# Nanobody variants against alpha-tubulin N-acetyltransferase 1

Alpha-tubulin N-acetyltransferase 1 is the enzyme that acetylates alpha-tubulin in microtubules. The site considered here consists mainly of strands and neighbouring loops, where hydrophobic side chains lie among polar and charged ones. The binder is a nanobody of 116 residues.

Target sequence: MEFPFDINQLFPERISILDQTLAVSRKSSARPDLQENIATVLDELGRASAKAQQLTAPITSASKLQSQKHQLYLMKDGAANGGRGAVVGFLKVGYKKLFLLDRQRAHIEAEPLCILDFYIADNRQRHGYGLQLFDHMLQDKNVQPALMAYDRPSPKLLSFLAKHYNLTQSIPQVNNFVVFEGFFFDKSGSRCPPLTDQGMYGYL

Starting nanobody sequence: EVQLVESGGGLVQPGRSLTLSCAASGFSISDNFMGWYRQAPGKQRELVAAIEPDKTYPADSVKGRFTISRDNAKNSIYLQMNSLRPEDTALYYCAAEDPDDSRNYWGQGTQVTVSS

All structures and outcomes described here are computed, and none has been confirmed by experiment. Numbering is sequential along each chain and follows no antibody scheme.

The target's strands present K96, L98, F99, L101, H107 and E109, while its loops supply Q68, K97, V174, N175 and N176. Each round mutates the current lead, meaning the best design so far, and is judged against it. The starting design is the first lead.

## CDR2 and the residues around target V174 and F99

Round 1 makes E52Y in CDR2, where the glutamate lies against target N175 and N176 and hydrogen-bonds to both the backbone and side chain of N176. The mutation is predicted to be tolerated, ranking about level with the current lead, and is not carried forward. Tyrosine keeps the packing and the bond to the side chain but loses the bond to the backbone, suggesting that this position does not need a negative charge.

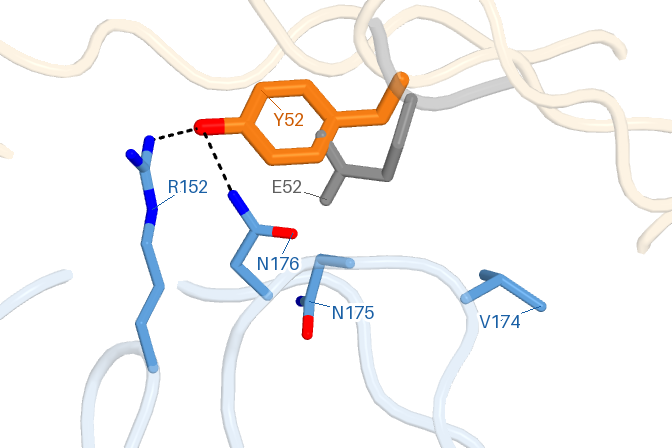
E52Y is shown with target R152, V174, N175 and N176, with the old side chain in gray, the new one in orange and target residues in blue. Each close-up shows one of several predicted models, with close polar atoms joined by dashes; the text goes by what most predictions agree on, which may be fewer bonds.

Round 2 combines A50I and Y57T, at two CDR2 positions that both rest on target V174. The variant ranks far lower, and no reliable bound arrangement emerges. Isoleucine may crowd the valine, while threonine may withdraw an aromatic cover from it, but their separate effects are unresolved.

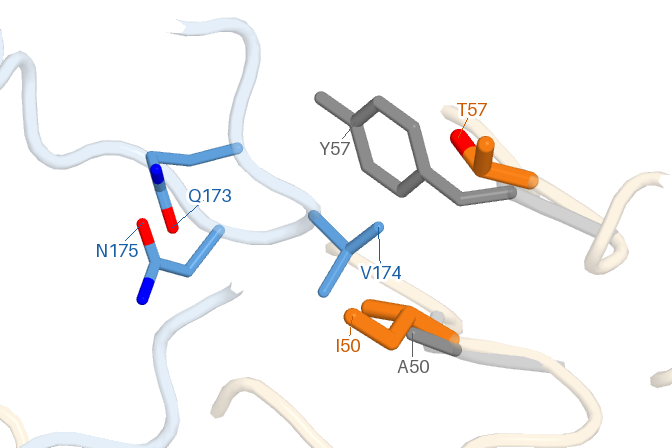
A50I and Y57T are overlaid on the lead's pose beside target Q173, V174 and N175.

In round 3, CDR3 receives A95T and N104I. Both original residues contact target F99, and the asparagine also meets target K97 and hydrogen-bonds to target E109. The modelled interface deteriorates sharply, leaving the new contacts uncertain. Beta-branched side chains may fit poorly beside the phenylalanine ring, and isoleucine has no polar group to offer the glutamate; either mutation could be responsible.

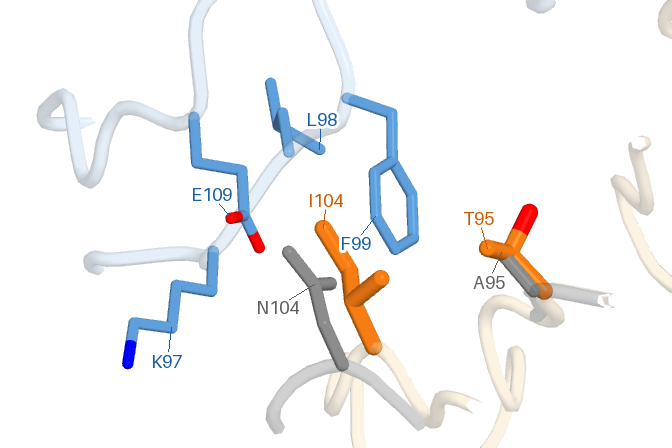
N104I and A95T are overlaid on the lead's pose with target K97, L98, F99 and E109.

Round 4 tests F33V in CDR1, whose phenylalanine spans target F99, V174 and N175. This mutation alone is expected to reduce affinity greatly, and the nanobody can no longer be placed with confidence. Valine is probably too short to connect the target's strand and loop as the ring does.

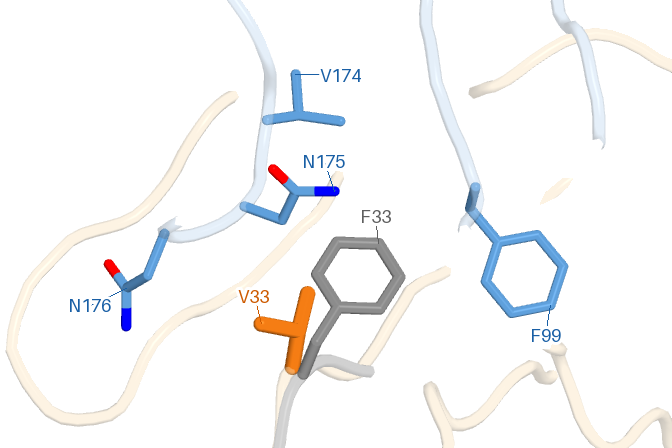
F33V is superimposed on the lead's pose near target F99, V174, N175 and N176.

Round 5 pairs F33Y, at that same ring, with E52D, which shortens the acidic side chain bonded to target N176. Together they are predicted to be severely damaging, and the binding geometry is unresolved. Although both changes are conservative, the added hydroxyl may lack room or a polar partner, and aspartate may fall short of the asparagine.

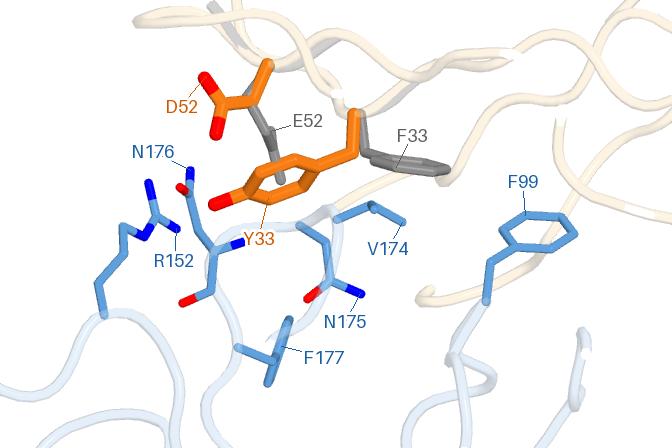
F33Y and E52D are placed on the lead's pose among target F99, R152, V174, N175, N176 and F177.

## CDR3 near target K97 and the patch at target V174

Round 6 introduces R103W in CDR3, where the arginine only grazes target K97. The variant underperforms by a wide margin in silico and has no dependable pose. The slight original contact does not explain so large a loss, though a bulky indole might disturb the shape of the loop.

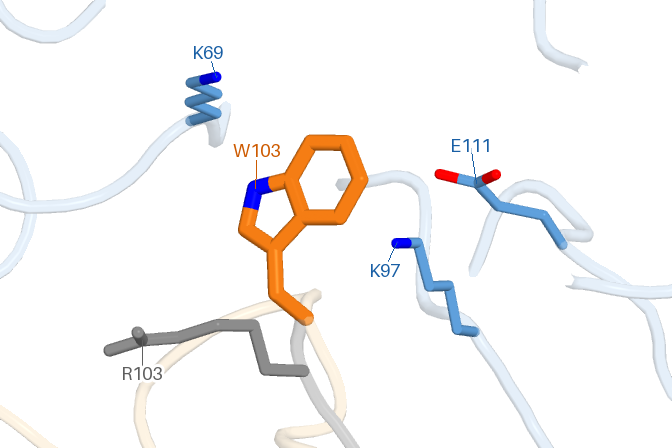
R103W appears with target K69, K97 and E111.

Round 7 makes A50V, enlarging the CDR2 methyl group that sits against target V174. It ranks far below the current lead, with no trustworthy placement on the target. Because two added carbons suffice, the space beside the target's valine appears tight, which could also account for round 2.

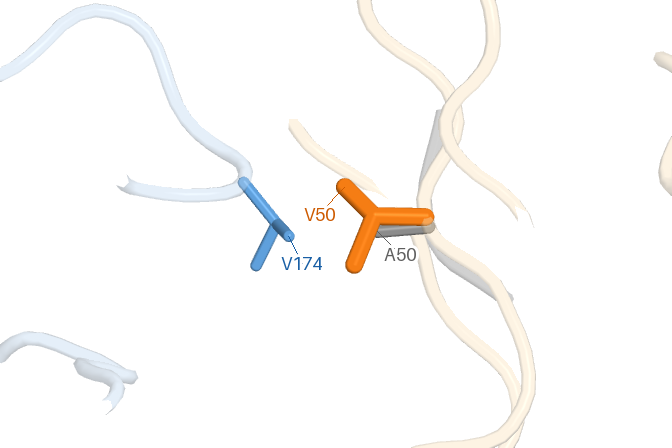
A50V is overlaid on the lead's pose next to target V174.

Round 8 joins F33K and A50Y. Both original side chains touch target V174, and the phenylalanine also reaches target F99 and N175. A large drop in affinity is expected, and the new contacts cannot be assigned. Lysine would bring a charge into a largely nonpolar patch and tyrosine would need far more room than alanine, so both are plausible causes.

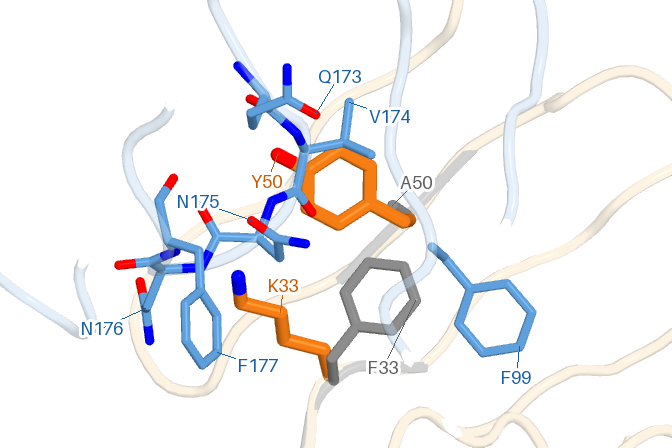
F33K and A50Y are superimposed on the lead's pose with target F99, Q173, V174, N175, N176 and F177.

Round 9 couples K55R in CDR2 with N104T in CDR3. The lysine makes only marginal contact with target N176, whereas the asparagine engages target K97, F99 and E109. The modelled interface deteriorates markedly and settles into no clear arrangement. Loss of the better-connected asparagine, shared with round 3, is a reasonable suspect, but neither round isolates it.

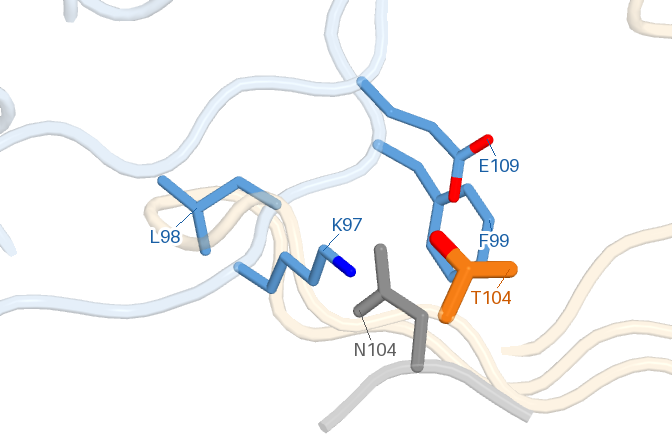
N104T is placed on the lead's pose beside target K97, L98, F99 and E109.

Round 10 applies A50F, at the alanine facing target V174, and R103Q, at the arginine skirting target K97. The pair is predicted to be highly damaging and yields no credible pose. Crowding at binder position 50 would be consistent with round 7, while the effect of the glutamine remains unknown.

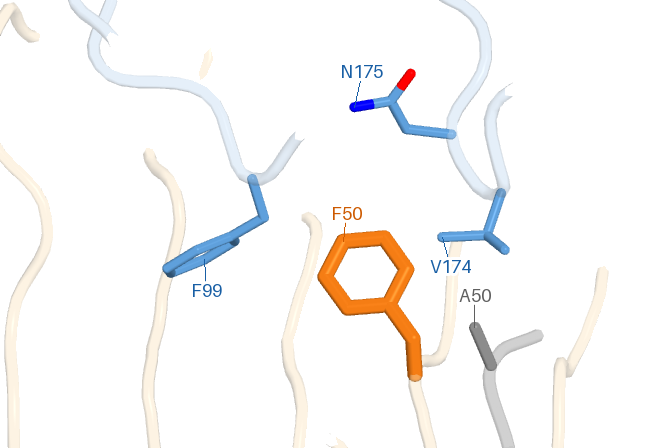
A50F appears with target F99, V174 and N175.

## The CDR3 loop facing target Q68, K96 and K97

In round 11, D100T replaces a CDR3 aspartate that hydrogen-bonds to target Q68. The variant ranks much lower, and the threonine's contacts are indeterminate. The carboxylate may matter for that bond, for attraction to nearby target lysines or for the conformation of the loop.

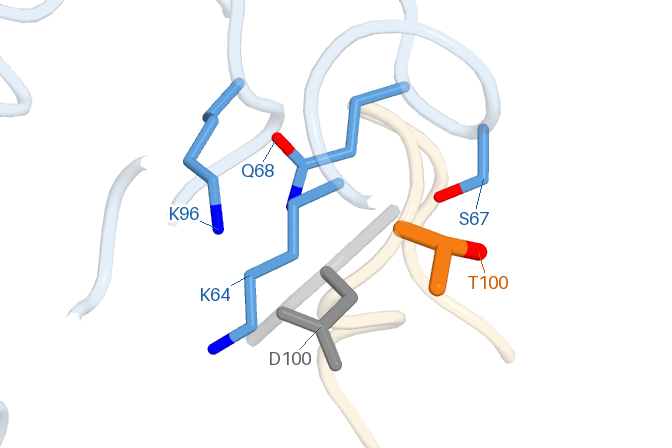
D100T is shown with target K64, S67, Q68 and K96.

Round 12 combines D101Q and R103G, at CDR3 residues that lightly brush target K96 and K97, respectively. The variant outperforms the starting design in silico and becomes the current lead, carrying both mutations forward. Glutamine has no persistent contact with the target and glycine remains at the fringe of target K97, so direct contacts do not explain the gain. Removing the arginine may relieve repulsion from the lysine, or the loop may settle more easily, but neither mutation can be credited alone.

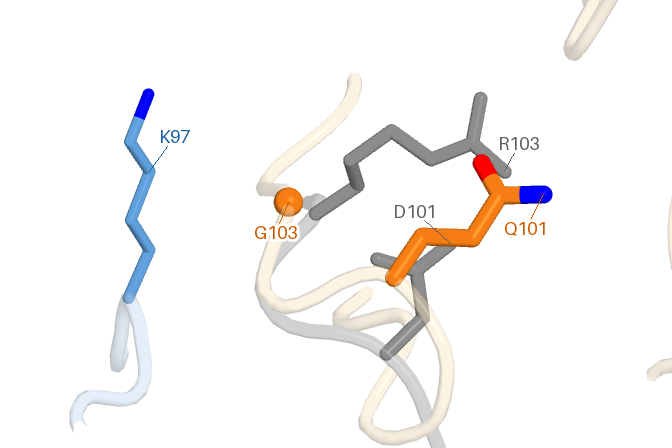
D101Q and R103G are shown with target K97.

Round 13 makes G103D, giving a side chain to the glycine that scarcely reaches target K97. The mutation is expected to enhance affinity and is retained in the current lead. The aspartate forms a salt bridge with that lysine. In addition, the backbone of binder Q101 now hydrogen-bonds to target K96, and binder S102 pairs backbone to backbone with target K97. A complementary charge probably draws this stretch of CDR3 into register with the target.

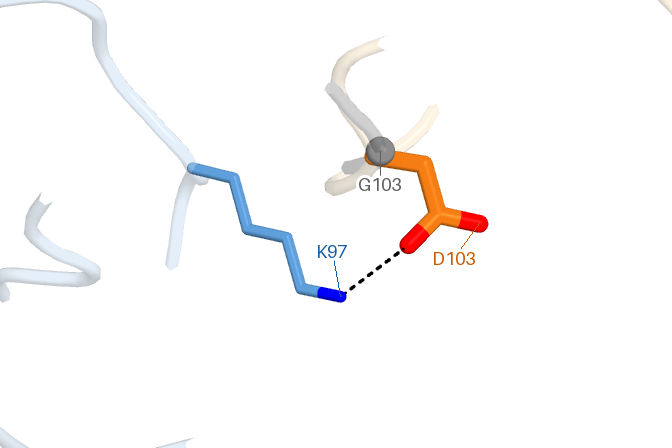
G103D appears beside target K97.

## Contacts with the target's asparagines and lysines

Round 14 tests E52L, at the CDR2 glutamate that lies along target N175 and N176 and hydrogen-bonds to the latter. The modelled interface improves, and the variant becomes the current lead. Leucine stays against both asparagines without the hydrogen bonds. Elsewhere, binder E97 gains packing against target N175, and the backbone of binder P99 loses its bond to target K96. The glutamate's bonds may scarcely repay the cost of stripping water from its charge, so a moderately sized nonpolar group could suit the spot better. The larger, partly polar tyrosine of round 1 only breaks even.

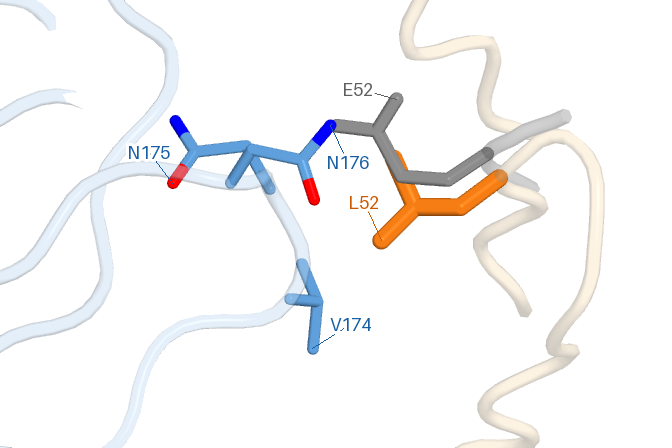
E52L is shown with target V174, N175 and N176.

Round 15 introduces E97I in CDR3. This glutamate lies against target L98, F99 and N175, and hydrogen-bonds to the F99 backbone and to N175. The mutation is predicted to be strongly damaging, leaving no well-defined complex. An isoleucine side chain can make neither bond, so it probably removes a polar link between the target's strand and loop, and its branched shape may also fit poorly.

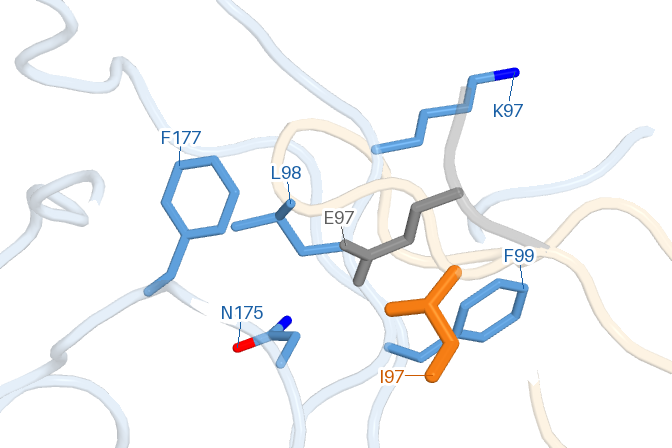
E97I is overlaid on the lead's pose with target K97, L98, F99, N175 and F177.

Round 16 makes S102D, at the CDR3 serine that meets target K97 through a backbone hydrogen bond. The ranking is essentially unchanged, and the current lead keeps its serine. Aspartate preserves that bond, contacts target H70 and K96, hydrogen-bonds to the histidine and forms a salt bridge with the lysine. Binder P99 regains its backbone bond to target K96 as binder Q101 loses its own, and binder D103 adds packing against target K97. These added contacts bring no clear benefit, perhaps because desolvation and loop rearrangement offset them.

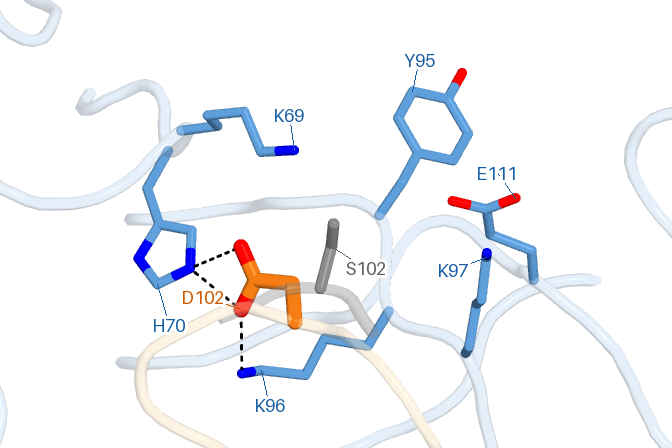
S102D appears with target K69, H70, Y95, K96, K97 and E111.

## The interface as a whole

The best design overall is the lead from round 14. It differs from the start by E52L, D101Q and R103D, ranks far higher, and has a confidently predicted interface.

Final nanobody sequence: EVQLVESGGGLVQPGRSLTLSCAASGFSISDNFMGWYRQAPGKQRELVAAILPDKTYPADSVKGRFTISRDNAKNSIYLQMNSLRPEDTALYYCAAEDPDQSDNYWGQGTQVTVSS

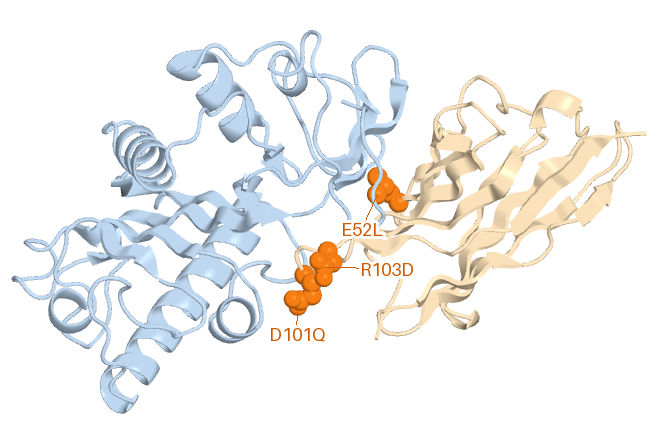
The whole final complex is shown with the target in pale blue, the binder in pale orange and the side chains that differ from the start as orange spheres.

The predictions favor a close, largely hydrophobic fit around target F99 and V174. On the binder, that means phenylalanine at 33, a small alanine at 50 and leucine at 52 against the adjoining asparagines. Binder Y57, A95 and N104 complete this patch and are reasonable to keep, although they are mutated only in pairs. The framework residues Y37, L47 and W106, never varied, extend the contact to target L101, H107 and E109.

In CDR3, the predictions favor acidic side chains at particular positions: glutamate at 97 to bond with target N175 and the F99 backbone, and aspartate at 103 to pair with target K97. Aspartate is also preferred to threonine at 100, even though its bond to target Q68 is absent from the final model, while a further acid at 102 is merely tolerated. The changes to avoid are added bulk at binder position 50, loss of the ring at 33, tryptophan at 103 and a nonpolar replacement such as isoleucine at 97.